Designing a minibinder against a Paenibacillaceae thioredoxin

The target is thioredoxin from Paenibacillaceae: MKLFKVLLLLIVSLTAGCSTPSKGEVLDYLSSDSNNRYLIHLFYEGSPGQLDDELNVFWNSNKEYLEIIQGIQLYDVDVESNQDKAEAIGIENFPCFIVMNDEKIVLKTTELSEVQAFFAQLIP

The starting minibinder is: MTDDEFFAEMSRELFRAMANTDEPPEEAERKYERLKQRLAAQAKLIGDEERIARLELLLNDLQFAIRKRRRQ

This is the structural model for those sequences.
């Protein structure tokens, strides 16, 4: 094998391990599976505090939330790949909630109460 | 264990498995398989078809989350 081809293979291997996701790739990763169901993504520094328990209580507070909330996912931004996701979609303050349907961010907020209000207005 | 306690425990375990995005996919898959087996066994004994169907939906949603994590 020519030295040039070995060198190119090494470069590709190194860059593949260090790639930063685009905004579009992150939105696809965060998307739900339908326009009628939502994912709640919480990006946090250090510890989520009581927010993980509060989100679980909220999700179970009404059976209709179990139908329209597809899931709740937490991202420790001290993990590099999670920080890269946060940067790609413009999160600058933590903790931050991102509510996603299958296409787009429908709510971005630092306040759990705003997430709760968003879902409360969606059910009868 | 009552039916209500079973559903609450299953929902909590599914929540935690879905919420933990930093868990290796192999560990999440093992939790998925264990929870799936547990639901299948208990579904034979429980007459609450609606709540069983909801847990089955949550299992599918966990599997969706695991597949997304493997893709990145």
């Amino acid at each position: 094998m020519k030295l040039f081809k070995v060198l190119l293979l090494l470069i590709v291997s190194l860059t593949a391990g260090c790639s930063t996701p685009s905004k579009g790739e992150v939105l696809d990763y965060l998307s739900s599976d339908s326009n009628n169901r939502y994912l709640i993504h919480l990006f946090y520094e250090g510890s989520p505090g009581q927010l993980d328990d509060e989100l679980n209580v909220f999700w179970n507070s009404n059976k209709e939330y179990l139908e329209i909330i597809q899931g709740i996912q937490l991202y420790d931004v001290d993990v590099e790949s999670n920080q890269d996701k946060a940067e790609a979609i413009g999160i600058e303050n933590f903790p931050c909630f991102i509510v996603m349907n299958d296409e787009k961010i429908v709510l971005k907020t630092t306040e759990l109460s705003e997430v709760q209000a968003f879902f409360a207005q969606l059910i009868p | 264990m009552t039916d209500d306690e079973f559903f609450a425990e299953m929902s909590r375990e599914l929540f935690r498995a879905m919420a933990n995005t930093d868990e290796p996919p192999e560990e999440a898959e093992r939790k998925y398989e264990r929870l799936k087996q547990r639901l299948a066994a208990q579904a034979k004994l429980i007459g609450d078809e609606e709540r069983i169907a909801r847990l089955e939906l949550l299992l599918n949603d966990l599997q969706f989350a695991i597949r997304k994590r493997r893709r990145q």

Every structure and change in binding described here is a computed prediction rather than a measurement.

The first variant, A19T/R54I, is predicted to destabilize the complex greatly. In the starting design, our first template, A19 on helix 1 makes a backbone hydrogen bond with target strand residue L74, while R54 on helix 3 only grazes target K63. The variant cannot be placed reliably, so neither substitution can be singled out.

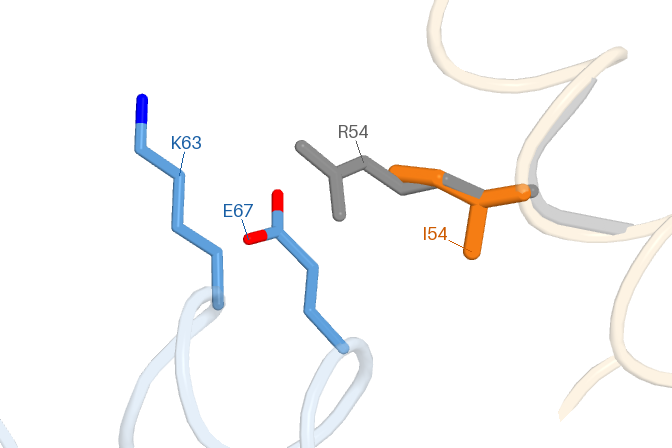
R54I overlaid on the template's pose near target K63 and E67, with the old side chain gray, the new one orange and target residues blue. Throughout, dashed lines are the polar contacts of just the one model drawn; the text goes by what most predictions agree on, which may be fewer bonds.

With R54W/L57F/Q72E, computed binding goes down sharply. Two large aromatics enter helix 3 at positions that had little contact, and an acid replaces the terminal glutamine that lay against target Y29 and hydrogen-bonded to target K85. No dependable pose emerges to explain the loss.

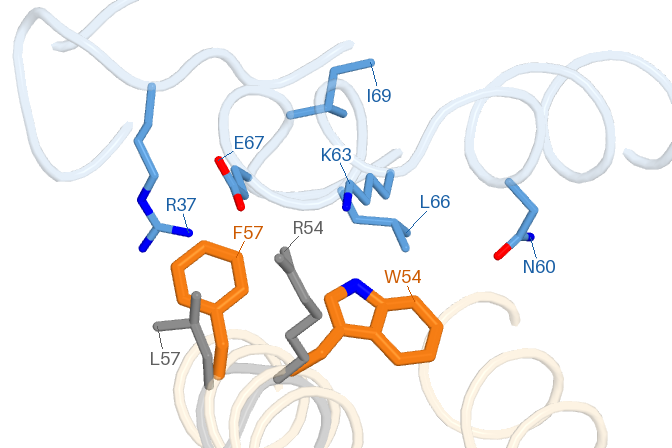
R54W/L57F overlaid on the template's pose near target R37, K63 and L66.

D22F/L57I/R71N is predicted to be very harmful. Phenylalanine cannot make loop residue D22's hydrogen bond to target N82, and asparagine lacks the charge for R71's salt bridge with target D28. L57 had no consistent partner. The variant's placement is uncertain.

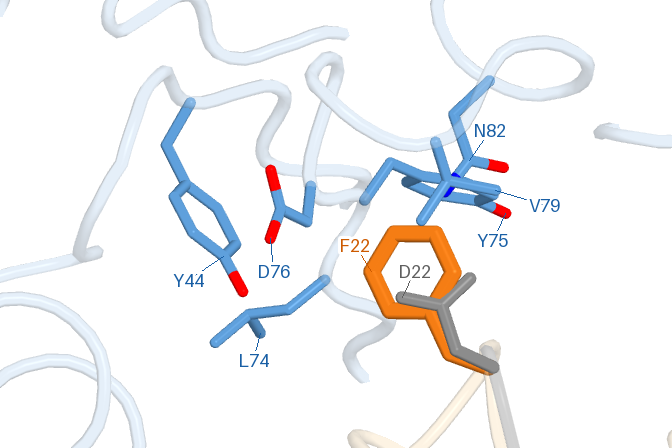
D22F overlaid on the template's pose near target D76, V79 and N82.

D22F/R54N is also predicted to diminish binding severely, with no settled pose. The recurrence of D22F suggests that this exposed polar contact suits an aromatic ring poorly, though the substitution never appears alone.

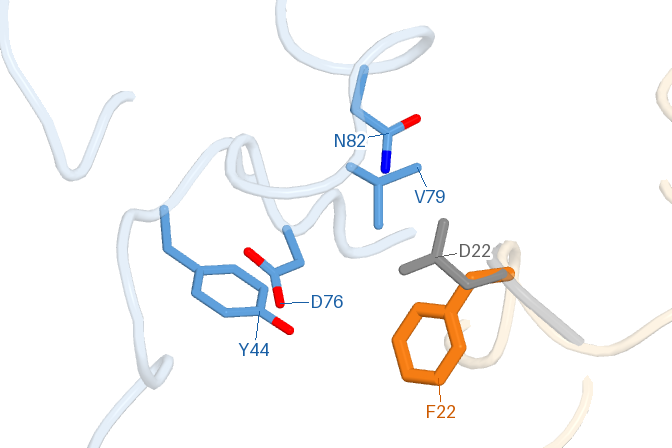
D22F overlaid on the template's pose near target Y44, V79 and N82.

A19S/K68Q is predicted to stabilize the complex. Serine, still small, keeps the backbone bond to target L74. On helix 3, K68 had bonded to target D28 and S31; glutamine instead bonds to the target's Y29 backbone and to Q73, still resting against Y29. Binder F64 gains contact with target L39. Either substitution could be responsible, and both enter the template.

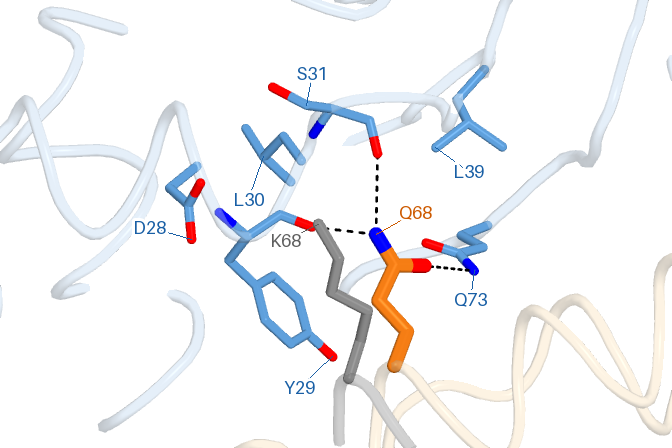
K68Q with target D28, Y29, S31 and Q73.

Computed binding goes up with R12D/F15Y/L58R. On helix 1, Y15 keeps the ring's contacts with target N56, W59 and I72 and adds hydrogen bonding to target D52. D12 bonds to target N56, which arginine scarcely reached, and binder R16 now forms a salt bridge with D52. On helix 3, R58 stays against W59 and bonds to target N60. Adding polar bonds while keeping W59 covered plausibly explains the gain. All three are carried forward.

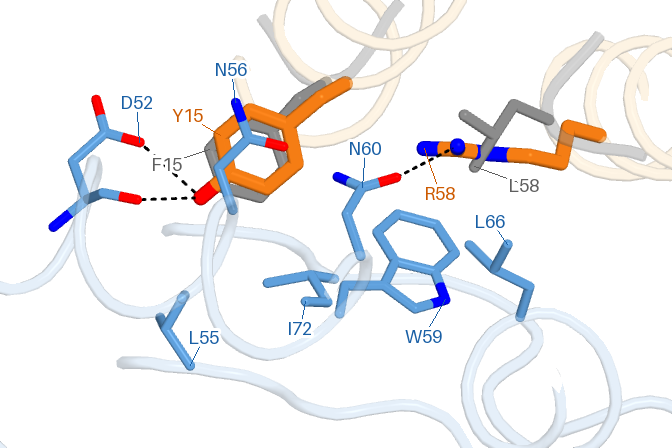
F15Y/L58R with target D52, N56, W59, N60 and I72.

Y15M/F64W/R69L is predicted to destabilize the complex severely. Methionine retains none of the tyrosine's contacts, and the binder adopts another pose. W64 leaves target D33 for L10 and Y29, while L69 meets target K2 and L3. Losing the ring at 15 may have removed an anchor.

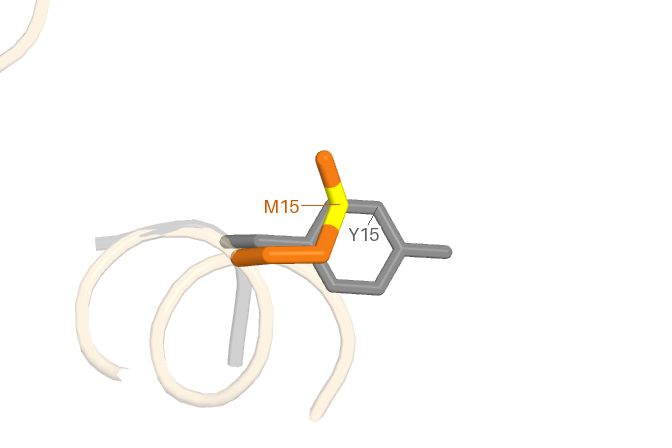
Y15M, with the old binder overlaid on the new pose and no target residue close enough to draw.

For S19Q/A65E, computed binding falls steeply and no reliable pose is found. Binder position 19 lies against the target's backbone at L74, where glutamine may be too large. A65 only brushed target Q73, so glutamate there could also be crowded.

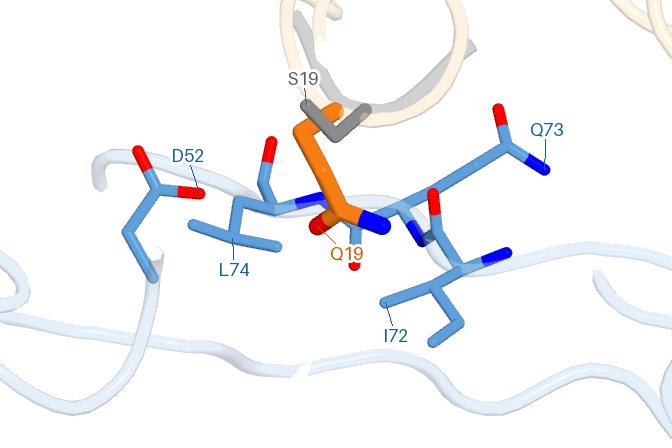
S19Q overlaid on the template's pose near target I72, Q73 and L74.

S11K/D12Q/D22E/E50T is predicted to be very harmful. K11 loses serine's hydrogen bond to target N60, and binder R16 loses its salt bridges with target D52 and D53. Yet Q12 still bonds to N56, E22 reaches target V79 and N82, and T50 gives up only a marginal contact with target K63. The lost salt bridges may matter, but the cause is unresolved.

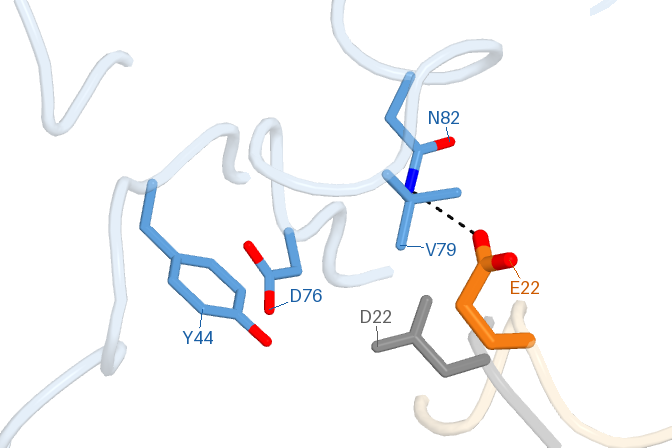
D22E with target D76, V79 and N82.

T21P/R71A is predicted to be harmless, leaving binding about the same. In the binder's loop, proline loses threonine's hydrogen bond to the target's L74 backbone but nestles against Q73, L74 and Y75. Alanine gives up the salt bridge to target D28. Both polar contacts appear dispensable, and the template is unchanged.

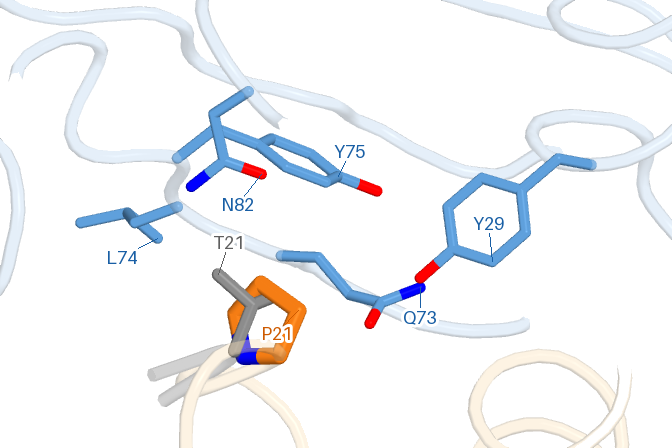
T21P with target Q73, L74 and Y75.

S11M/E50K is predicted to diminish binding greatly. Methionine replaces the serine bonded to target N60, and lysine puts a positive charge near target K63. Crowding or repulsion is conceivable, but there is no trustworthy pose to check.

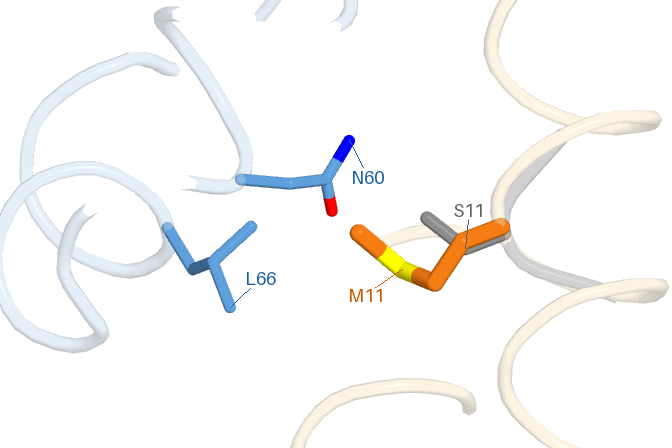
S11M overlaid on the template's pose near target N60 and L66.

Computed binding hardly moves with D12Q/M18H/D61Y. Q12 loses the bond to target N56. H18 keeps methionine's contacts with target W59 and G71 and adds a bond to the I72 backbone. Y61 trades a salt bridge with target R37, and an unfavorable closeness to D33, for contacts with R37, W59 and L66. Gains and losses may cancel, and the template stays.

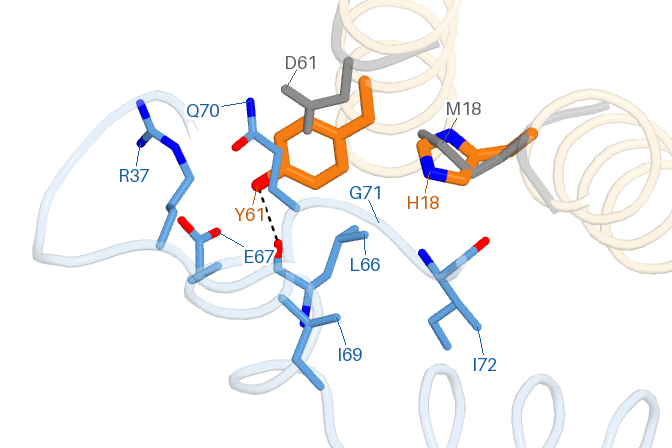
D61Y/M18H with target R37, L66, G71 and I72.

A53R/R54L/F64K/Q68K is predicted to boost binding. All four positions lie on helix 3. R53 forms a salt bridge with target E67 where alanine had no partner, and L54 adds E67 to arginine's contacts with target K63 and L66. K64 turns a simple contact with target D33 into a salt bridge. The restored K68 bonds to the target backbone at D28, Y29 and S31. Positive side chains seem to suit these acids and backbone carbonyls, although the credit cannot be divided. This becomes the template.

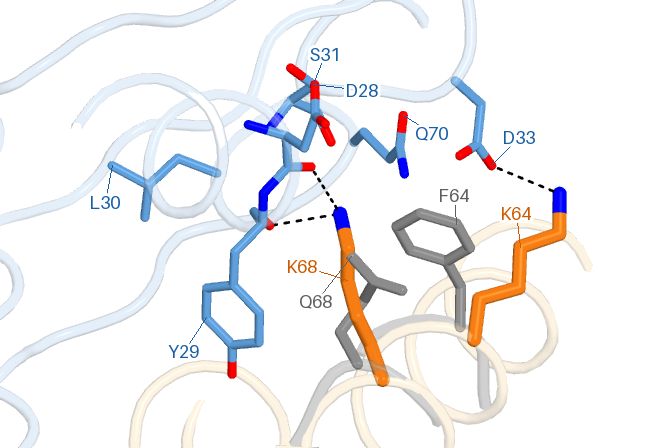
Q68K/F64K with target D28, Y29, S31 and D33.

L54W/D61L/K64Y/K68W is predicted to destabilize the complex strongly. W54 keeps only its contact with target L66, while L61 and Y64 lose the salt bridges to target R37 and D33. W68 touches target Y29 but drops lysine's backbone bonds. Hydrophobic bulk is apparently a poor exchange for this polar network.

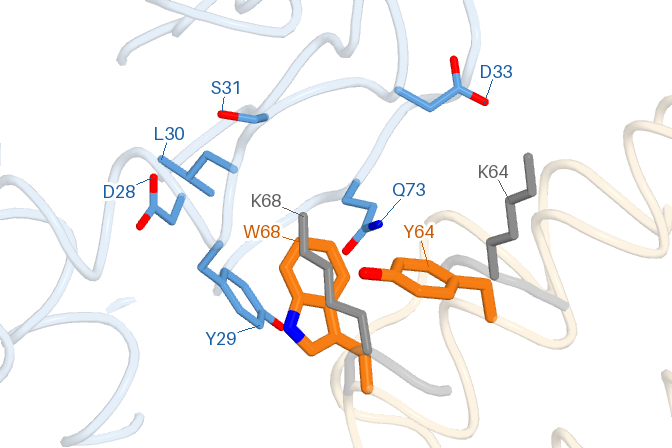
K68W/K64Y with target D28, Y29, S31 and D33.

Computed binding goes down with Y15R/L54A. R15 forms a salt bridge with target D52 and still touches N56 and W59, but loses L55 and I72. Binder M18 also comes away from target W59 and G71, and A54 makes no lasting contact. The new charge pair probably cannot repay the lost nonpolar contact.

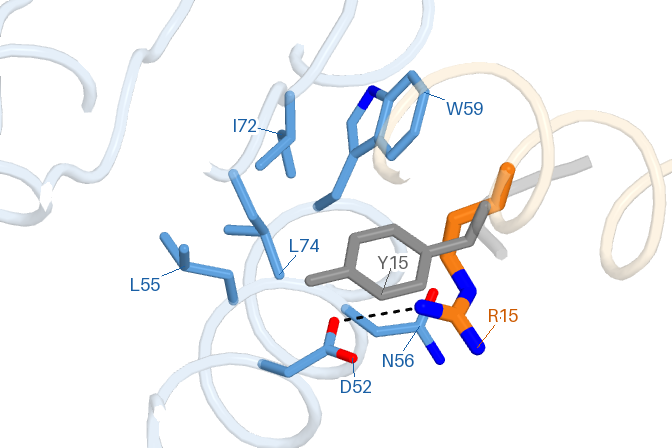
Y15R with target D52, L55, N56, W59 and I72.

M18A/S19N/D22E/E50R is predicted to be very harmful. Alanine loses methionine's contacts with target W59 and G71. N19 keeps the backbone bond to target L74 and bonds to D52, but loses the backbone bond serine had with I72. E22 gains target D76 and V79. R50 pairs with target E67, but R53 loses that partner. The additions seem not to offset a looser fit at the strand.

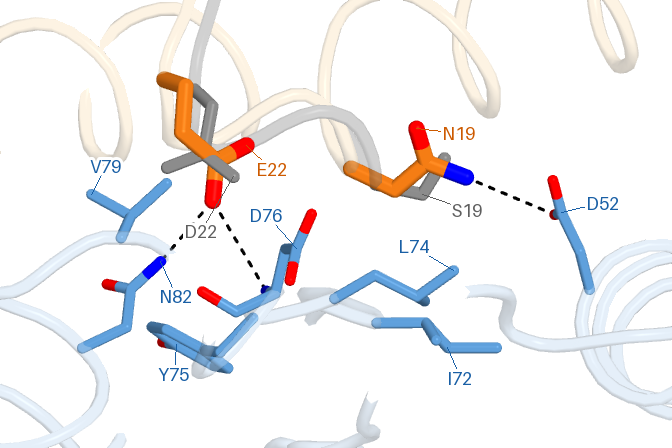
S19N/D22E with target D52, I72, L74, D76 and N82.

E50K/L54V/Q72N is predicted to diminish binding sharply. Lysine should relieve E50's repulsion with target E67, while valine and asparagine shorten side chains that reached target K63, L66 and E67, and Y29 and K85, respectively. The pose is too uncertain to show which change matters.

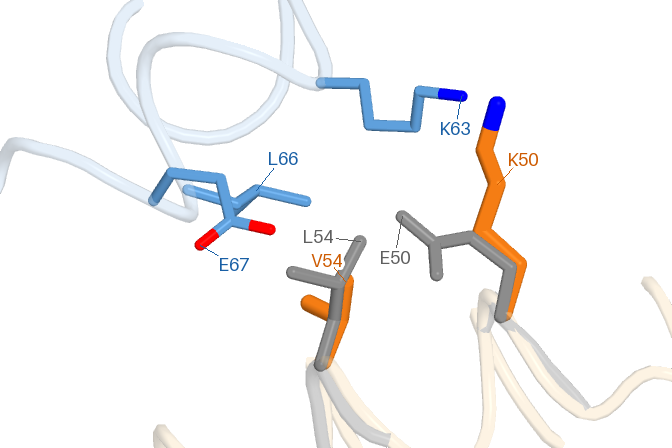
L54V/E50K overlaid on the template's pose near target K63, L66 and E67.

The best design overall carries R12D/F15Y/A19S/A53R/R54L/L58R/F64K, with K68 back as it began. It is predicted to bind far better than the start, with a confidently modelled interface: MTDDEFFAEMSDELYRAMSNTDEPPEEAERKYERLKQRLAAQAKLIGDEERIRLLELRLNDLQKAIRKRRRQ

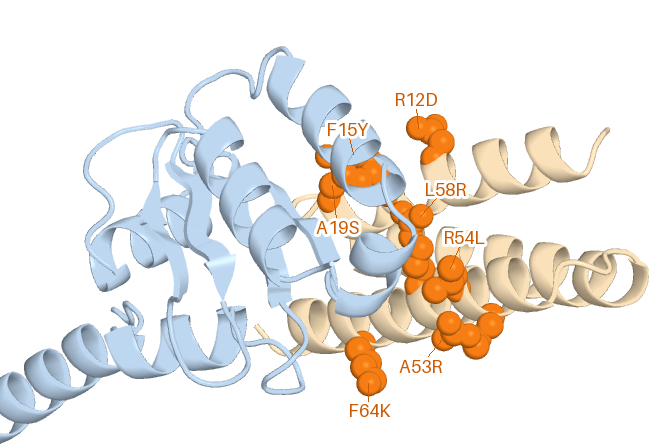
The final complex, with the target pale blue, the binder pale orange and side chains that differ from the start as orange spheres.

The predictions favor a binder that covers target W59 and I72 and lies closely along the neighboring strand. That calls for an aromatic at binder position 15, preferably a tyrosine that reaches target D52, a substantial side chain such as methionine or histidine at 18, and a small residue at 19 whose backbone bonds to target L74. Around this core, they favor D12 toward target N56, R16 toward D52 and D53, and D22 toward N82.

On helix 3, the predictions favor leucine at 54 against target L66, R58 across W59 and N60, R53 and K64 opposite target E67 and D33, and K68 at the backbone around Y29. Binder positions 21, 61 and 71 appear more forgiving. Things to avoid are losing the ring at 15, enlarging 11, 19 or 22, shrinking 18 or 54, and replacing the polar face of helix 3 wholesale with hydrophobic bulk. Variants altering E50 all fare poorly in the predictions too, despite its closeness to target E67. Because the substitutions always come in groups, each of these preferences remains an inference.